User: My target is the L,D-TPase catalytic domain-containing protein from Anaerosacchariphilus polymeriproducens.

Target sequence: MHQRNSKGVWKQIMSTYGYVGRNGIGKTREGDGKTPAGIYSFGRAFGVNPSPGTKITYTKVNSSHYWVDDSKSRYYNQFVSTKDVTIDWTSAEHLIDYPIAYAYAVHIKYNPKNIPGKGSAIFLHCISGTTTAGCVSIPKNSMVYVLRHLNRNAKIVIY

Starting minibinder, 64 residues: VKSLNIDDILIAIYESKKKGNKIKMDEDFSEILNKYLSTSSDDDFEEDLEKFLKELKELKKKKQ

Predicted starting complex, target first:
Amino acid sequence: MHQRNSKGVWKQIMSTYGYVGRNGIGKTREGDGKTPAGIYSFGRAFGVNPSPGTKITYTKVNSSHYWVDDSKSRYYNQFVSTKDVTIDWTSAEHLIDYPIAYAYAVHIKYNPKNIPGKGSAIFLHCISGTTTAGCVSIPKNSMVYVLRHLNRNAKIVIY
Amino acid sequence: VKSLNIDDILIAIYESKKKGNKIKMDEDFSEILNKYLSTSSDDDFEEDLEKFLKELKELKKKKQ
Repeated sequence: MHQRNSKGVWKQIMSTYGYVGRNGIGKTREGDGKTPAGIYSFGRAFGVNPSPGTKITYTKVNSSHYWVDDSKSRYYNQFVSTKDVTIDWTSAEHLIDYPIAYAYAVHIKYNPKNIPGKGSAIFLHCISGTTTAGCVSIPKNSMVYVLRHLNRNAKIVIY
Repeated sequence: VKSLNIDDILIAIYESKKKGNKIKMDEDFSEILNKYLSTSSDDDFEEDLEKFLKELKELKKKKQ
């Protein structure tokens, strides 16, 4: 993790270990078990836990909150509340069901145009296992540190 | 494409098969990042991003 100072110089401010998709790096489609390669922006942050104090939008999730991963839904790769939308999907992540992994999370804007089948629901989140389906997982204390530093211009580079 | 601002954040994720190379990989990343993106202007930003990513990929190949 690097931060640009007032002189335009990037300094490393944090380093940690984590996990990526079980099939490595280089996502090209939904369900390939890979983490995307490239440079991406961050979307919204969310979590089962209260906000750790963020500069970006943070949502404390409840039982109505889903991330849709059904490529046939008009809400594909989107954060929704069942209080606001009518269910048209047959598959979605029920975010509150993952109190370890989604204690704190932030969206990585892979497939920002929500092209069906390209891949969905790519997050930076807390470690809950030794691999992911395509997300990036880091220790919970590192995830809090990240969320406290992110701004709208933040980027992630996966290589 | 926007220019990078003060207090902008960049997070690097890389897969490493050698435990002892983490510090060197972080130093090499910092060097390449500052080479291309410490002085990037709006006119050159997309080109500088492409050069940055290309050099990162070449570094990864050398570490194989």

What is the site like?

Expert: Every structure and effect on binding described here comes from computation rather than experiment. The binder's first strand pairs with two stretches of target backbone, His2 to Arg4 and Lys155 to Tyr159. Its first helix lies against target His2 and Trp10, and its second covers target Ile39, Val157 and Tyr159. Each design makes substitutions in the current lead, the best binder so far.

User: Do p.Leu4Ile, p.Asp7Glu and p.Leu56Met together raise predicted binding?

Expert: They don't; predicted binding is flat. Binder Ile4 loses leucine's contacts with target Arg4 and Trp10, while Glu7 trades backbone pairing with Arg4 for a salt bridge to target Lys55. Binder Met56 rests on target Tyr159 as leucine does. Gains and losses may cancel, and the starting design remains the current lead.

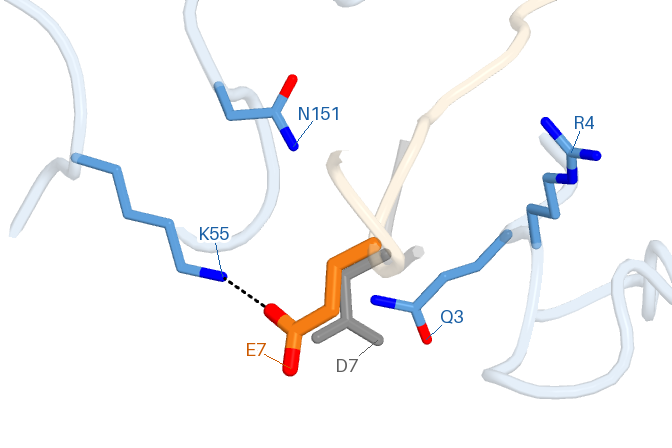
The p.Asp7Glu site, with the old side chain gray, the new one orange, and target residues including Arg4, Lys55 and Asn151 blue. In every panel, a dashed line is a polar contact in that particular model; only those that persist from model to model count as bonds in the text.

User: Choose one label for p.Leu10Ile with p.Asn34Gln: beneficial, detrimental or neutral.

Expert: Neutral, by prediction. Binder Ile10 keeps its backbone pairing and its contact with target Trp10, but no longer reaches Lys155 or Val157. Binder Gln34 stops packing against Trp10, yet still hydrogen-bonds to its backbone and adds a bond to target Gly8. Neither conservative substitution is kept.

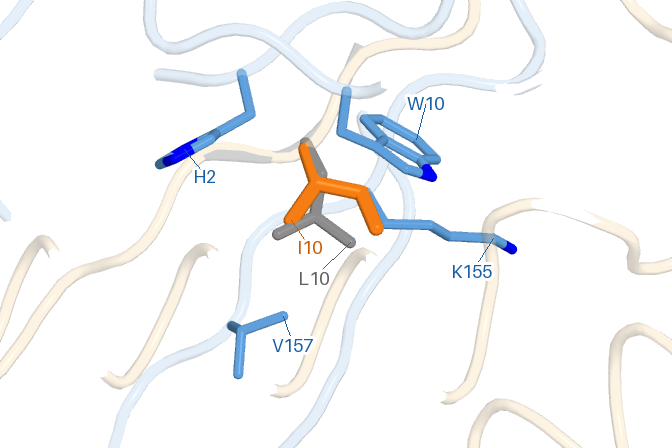
The p.Leu10Ile site beside target His2, Trp10, Lys155 and Val157.

User: Is a design with p.Leu10Asn, p.Tyr14Glu and p.Asp26Phe expected to bind less well than the current lead?

Expert: Yes, weaker binding is predicted. In the current lead, binder Leu10 lies against target Trp10, Tyr14 against target Tyr159, and Asp26 hydrogen-bonds to target Gln12 and Ser15. The variant cannot be placed reliably, so its contacts are unknown and no single substitution takes the blame.

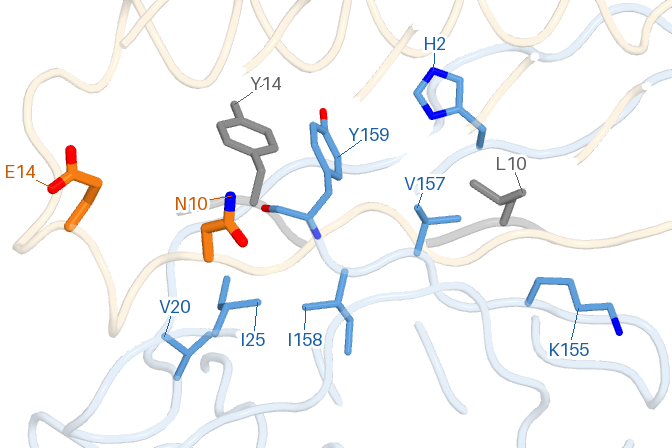
The p.Leu10Asn and p.Tyr14Glu sites, overlaid on the earlier pose, near target His2, Val157 and Tyr159.

User: Say whether p.Ser40Pro with p.Asp42Glu raises predicted binding.

Expert: It does, and both join the current lead. Neither original loop residue holds a steady contact. Binder Pro40 only grazes target Arg4, and Glu42 stays free. Elsewhere, binder Glu15 gains contact with target Ile25, and binder Asp8 leaves target Trp10. Proline may stiffen the loop, but the contacts don't clearly explain the gain.

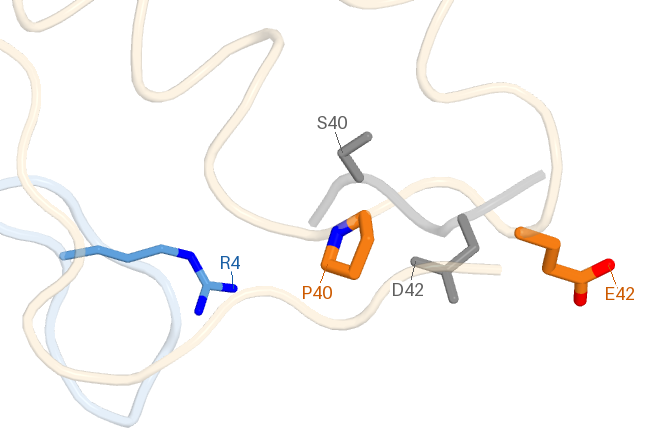
The p.Ser40Pro and p.Asp42Glu sites with target Arg4.

User: Are p.Asp8Asn, p.Tyr14Ala and p.Glu15Lys together beneficial, detrimental or neutral?

Expert: Strongly detrimental, in the prediction. Beforehand, binder Asp8 hydrogen-bonds to target Arg4 and Asn153, while Tyr14 and Glu15 touch target Tyr159 and Ile25. The substitutions remove a ring and make this stretch more positive, but without a trustworthy pose the cause stays unresolved.

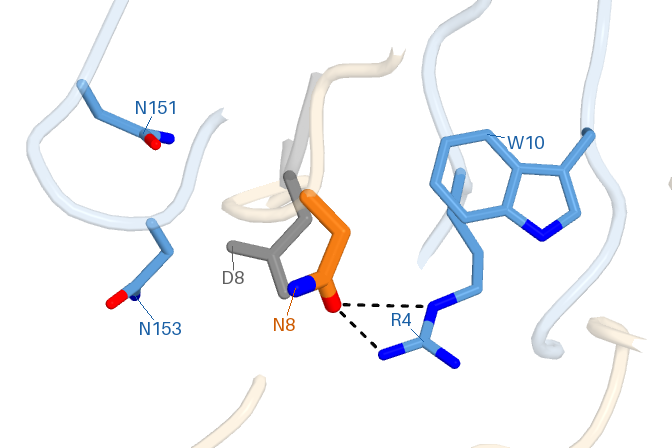
The p.Asp8Asn site with target Arg4, Trp10, Asn151 and Asn153.

User: Is weaker binding predicted for p.Ile9Tyr, p.Leu10Asn and p.Tyr14Ala together?

Expert: No, far better binding is predicted, and this becomes the current lead. The pose shifts, with the first strand slipping along the target by one residue. Binder Ile9 originally sits by target Met1 and His149 and pairs with Lys155. Tyr9 instead pairs with target Arg4 and lies against Arg4 and Trp10, suitable neighbours for an aromatic ring.

Binder Asn10 takes over the Lys155 pairing, leaving target His2 and Trp10 to binder Ile11. Binder Ala14 gives up tyrosine's packing against target Tyr159, but pairs with the Val157 and Tyr159 backbone and touches Ile158. The three side chains plausibly suit the new register together, though none can be credited alone.

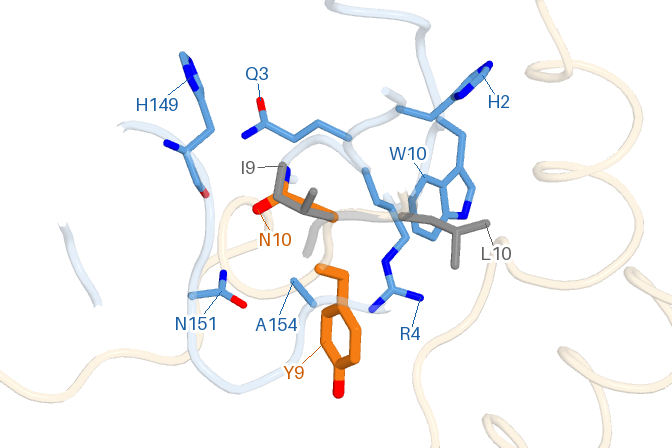
The p.Ile9Tyr and p.Leu10Asn sites among target His2, Arg4, Trp10, His149 and Asn151.

User: Does p.Ala12Leu raise computed binding?

Expert: It does, and it is carried forward. In the shifted strand, binder Ala12 pairs with target Lys155 and Val157, but packs only against Ile156. Leucine keeps all that and reaches target Met1, Phe42 and Val146. It probably fills hydrophobic space that alanine leaves empty, the same pocket that binder Ile11 occupies in the starting design.

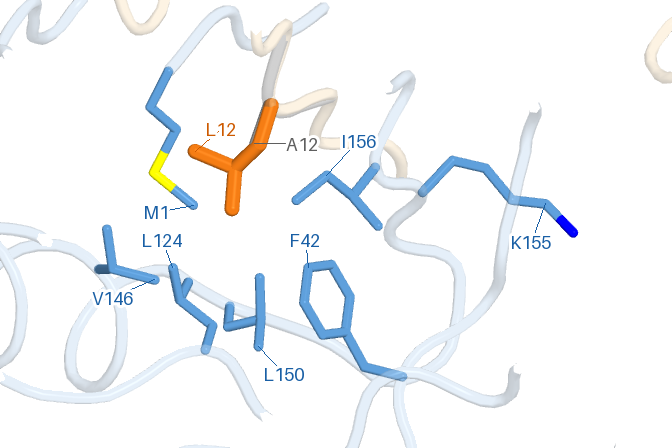
The p.Ala12Leu site among target Met1, Phe42, Val146 and Ile156.

User: Which label fits p.Asn21Gly with p.Asp26Lys: beneficial, detrimental or neutral?

Expert: Detrimental, with a large predicted loss. Binder Gly21 keeps backbone pairing with target Val20, but loses asparagine's packing and its hydrogen bonds to target Gly21 and Arg22. Binder Lys26 keeps a backbone bond to target Gln12, but loses aspartate's bonds to Met1 and His2. A long, positive side chain may suit that spot poorly, although this design cannot separate the two effects.

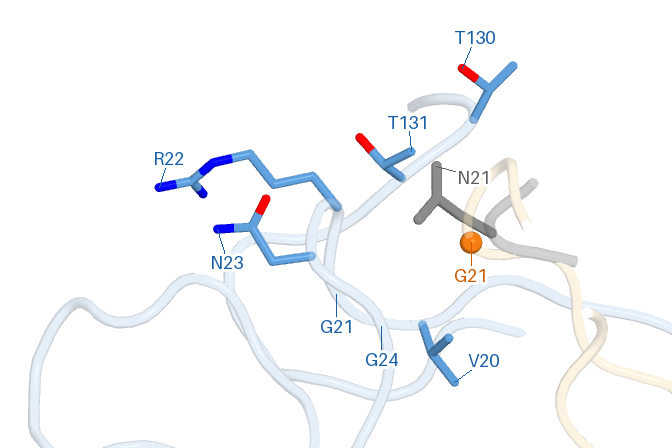
The p.Asn21Gly site near target Val20, Gly21, Arg22 and Thr131.

User: Would p.Asp8Asn alone be expected to weaken binding?

Expert: No, comparable binding is expected. Either binder residue bonds to target Asn151 through its own backbone, which may be why the charge matters little. The current lead stands.

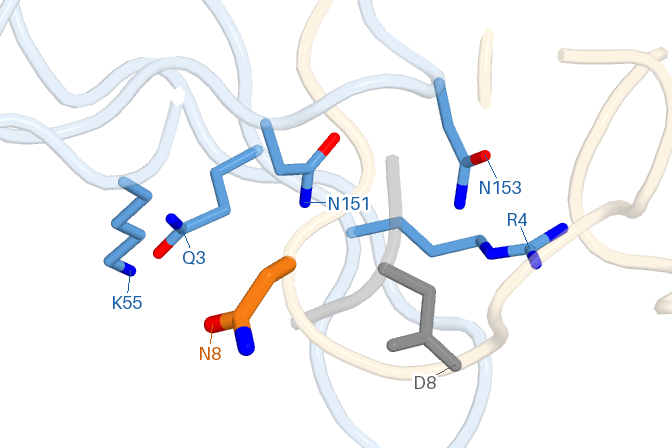
The p.Asp8Asn site near target Gln3, Arg4, Asn151 and Asn153.

User: Say whether p.Pro40Trp raises modelled binding.

Expert: It doesn't; modelled binding is flat. In the current lead, binder Pro40 rests against target Arg4, whereas tryptophan merely brushes target Ser6. The large ring seems to find no pocket, and proline stays.

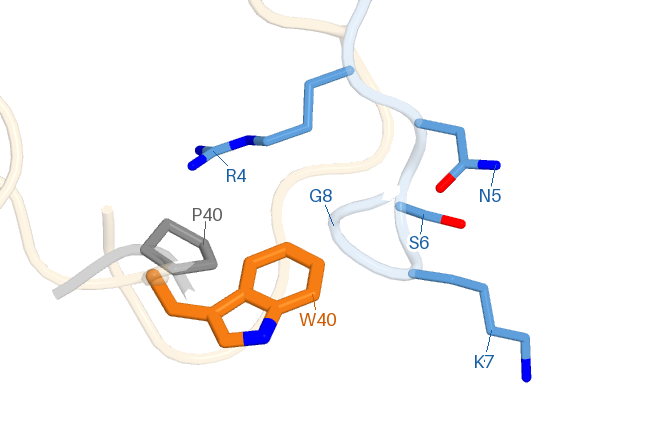
The p.Pro40Trp site beside target Arg4 through Gly8.

User: Beneficial, detrimental or neutral: p.Met25Arg with p.Glu50Asp?

Expert: Detrimental, by a wide predicted margin. Met25, in the binder's second strand, pairs with the backbone of target Thr16. Arginine still touches Thr16 but loses that pairing, bonding to target Ser15 instead. In the binder's second helix, the shorter Asp50 hardly reaches target Ile39, which Glu50 lies against. Disturbed strand pairing, looser helix packing or both could be responsible.

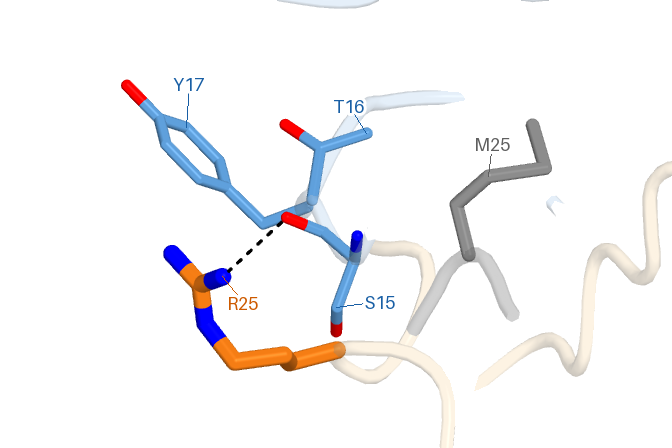
The p.Met25Arg site, with the old binder overlaid on the new pose, beside target Ser15, Thr16 and Tyr17.

User: Would poorer binding be expected with p.Asp8Asn and p.Ser16Ala?

Expert: No, similar binding is expected. Binder Asn8 keeps the backbone bond to target Asn151. Binder Ala16 loses serine's side-chain hydrogen bond to target Tyr159, but retains backbone pairing there and contact with target Ile25. The hydroxyl looks dispensable, and the current lead is unchanged.

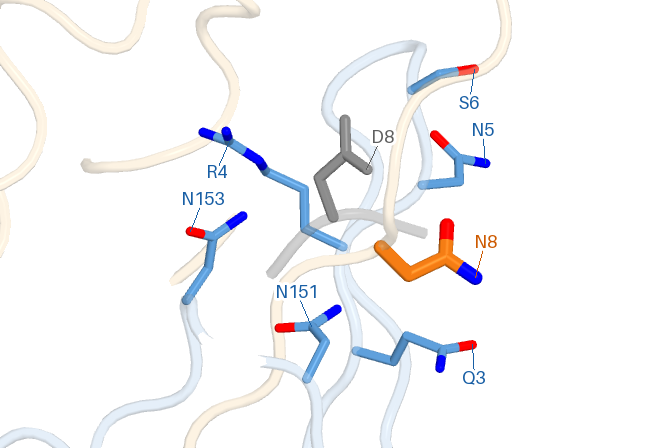
The p.Asp8Asn site with target Gln3 through Ser6, Asn151 and Asn153.

User: Does p.Lys22Tyr raise predicted binding?

Expert: It doesn't; the prediction is level. Binder Lys22 lies against target Tyr19, while tyrosine lies against target Tyr17. Swapping one aromatic neighbour for another appears to be an even trade, so lysine stays.

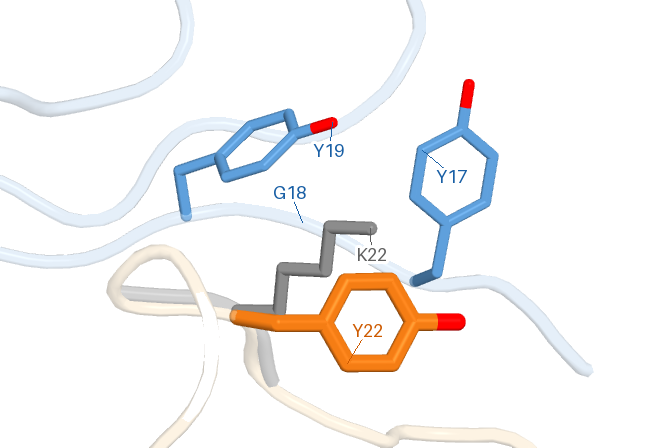
The p.Lys22Tyr site beside target Tyr17, Gly18 and Tyr19.

User: Is p.Ile11Val beneficial, detrimental or neutral?

Expert: Neutral, as computed, and it isn't adopted. Binder Val11 preserves both the pairing with target His2 and the packing against Trp10. Both side chains are beta-branched and suit a strand, and isoleucine's extra carbon apparently adds little.

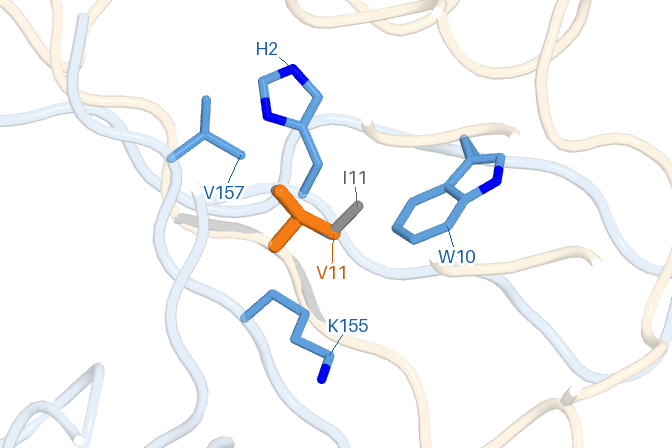
The p.Ile11Val site with target His2, Trp10, Lys155 and Val157.

User: Is a design with p.Asp8Asn, p.Asn21Gly and p.Ser38Gly expected to bind less well?

Expert: No, it is expected to bind about as well, and the current lead stays. Binder Gly21 again keeps only its pairing with target Val20. Binder Asn8 adds contact with target Gln3, and Gly38 exchanges serine's glancing contacts for a backbone bond to target Arg4. Those gains might compensate, but the result suggests that p.Asp26Lys contributes to the loss in the earlier design that pairs it with p.Asn21Gly.

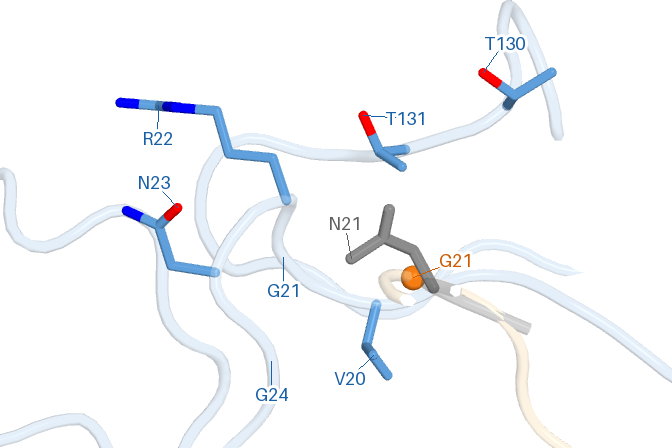
The p.Asn21Gly site with target Val20 through Gly24, Thr130 and Thr131.

User: Say whether p.Asn10Leu raises computed binding.

Expert: It doesn't; computed binding is about the same. Binder Leu10 keeps the pairing with target Lys155, loses the hydrogen bond to Asn151, and adds packing against target Gln3, His149, Leu150 and Ala154. The packing may simply offset the lost bond. Asparagine is retained.

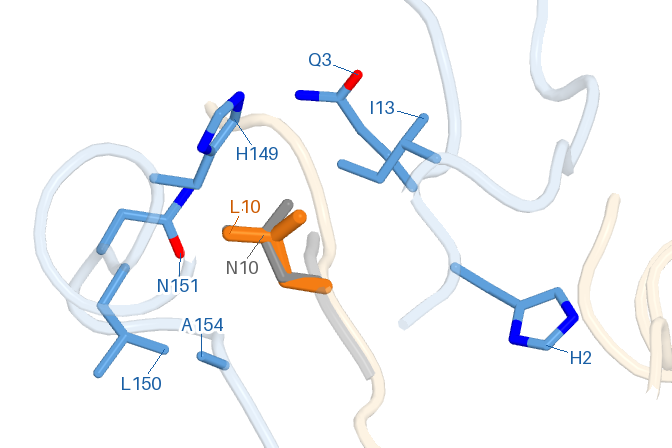
The p.Asn10Leu site among target Gln3, His149, Leu150, Asn151 and Ala154.

User: Choose beneficial, detrimental or neutral for p.Ile13Phe.

Expert: Detrimental, according to the prediction. Binder Phe13 keeps isoleucine's contact with target His2 and adds Val157, while binder Leu37 loses its packing against target Trp10. The local contacts don't explain the drop, though the bulkier ring may disturb how the binder's helices settle.

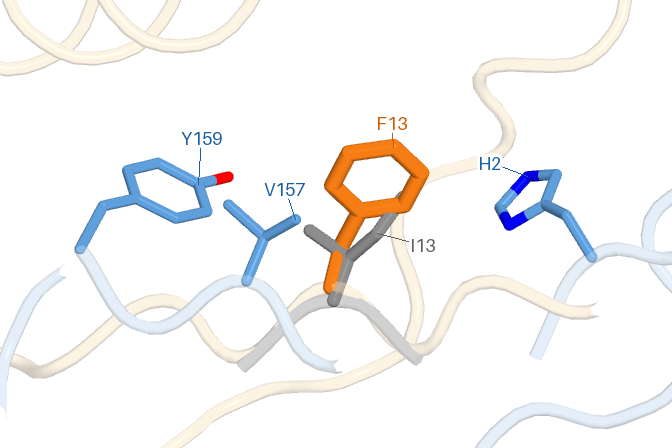
The p.Ile13Phe site near target His2, Val157 and Tyr159.

User: Is weaker binding predicted for p.Glu46Ile?

Expert: No, comparable binding is predicted. Glu46, in the binder's second helix, forms a salt bridge with target Lys155, which isoleucine scarcely reaches. Salt bridges often add little when water competes for the charges, and that may apply here. The substitution isn't kept.

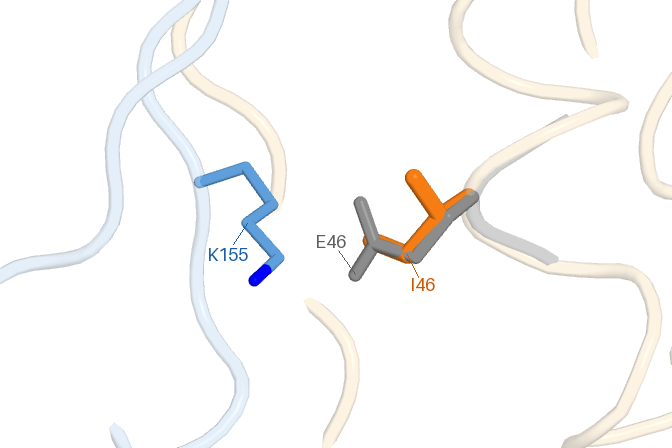
The p.Glu46Ile site beside target Lys155.

User: Do p.Ile13Val and p.Asp26Lys raise predicted binding?

Expert: They don't; they are predicted to lower it. Binder Val13 touches target Tyr159 instead of His2, and binder Lys26 again loses the bonds to target Met1 and His2. Both designs containing Lys26 fare worse, which points toward aspartate mattering here, although that substitution never appears alone.

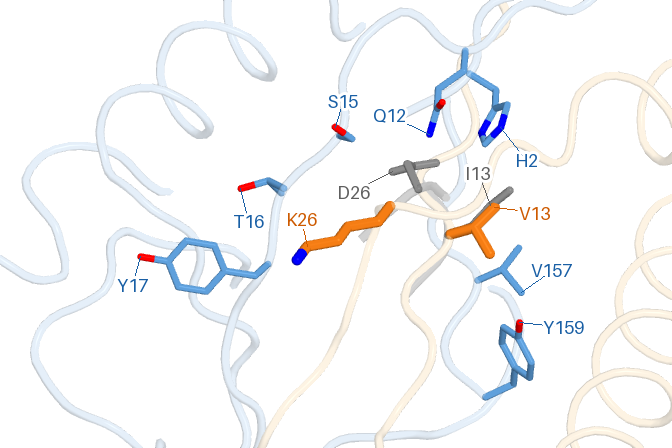
The p.Asp26Lys and p.Ile13Val sites, with the old binder overlaid on the new pose, near target His2, Gln12 and Tyr159.

User: Which design is best overall?

Expert: The one carrying p.Ile9Tyr, p.Leu10Asn, p.Ala12Leu, p.Tyr14Ala, p.Ser40Pro and p.Asp42Glu. It is predicted to bind far better than the start, and its interface is modelled with confidence.

Final sequence: VKSLNIDDYNILIAESKKKGNKIKMDEDFSEILNKYLSTPSEDDFEEDLEKFLKELKELKKKKQ

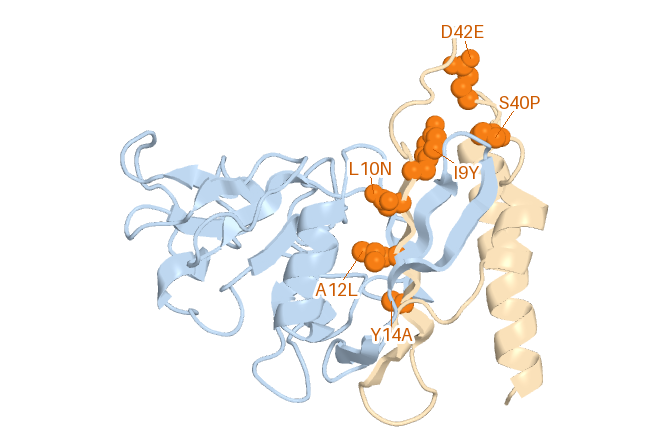
The whole final complex, with the target pale blue, the binder pale orange and side chains that differ from the start as orange spheres.

User: What does this target want from a binder?

Expert: The predictions favor a strand that pairs with both target His2 to Arg4 and Lys155 to Tyr159, with side chains matched to its register. In the preferred arrangement, binder Tyr9 lies on target Arg4 and Trp10, isoleucine or valine at binder position 11 meets Trp10, and a small Ala14 sits against target Ile158. The clearest single gain comes from a hydrophobic leucine at binder position 12, reaching toward target Met1, Val146 and Ile156. Binder position 10 accepts asparagine or leucine.

Around that strand, the predictions favor keeping binder Met25 paired with target Thr16, the short, acidic Asp26 bonded to target Met1 and His2, and the helices covering target Trp10, Ile39 and Tyr159. Binder Pro40 and Glu42 help as a pair, for unclear reasons, while positions 8, 16, 22, 40 and 46 tolerate the replacements tried in the final pose.

The predictions disfavor phenylalanine at binder position 13. They also argue against lysine at 26 and against arginine at 25 combined with aspartate at 50, though that evidence comes only from designs with several substitutions.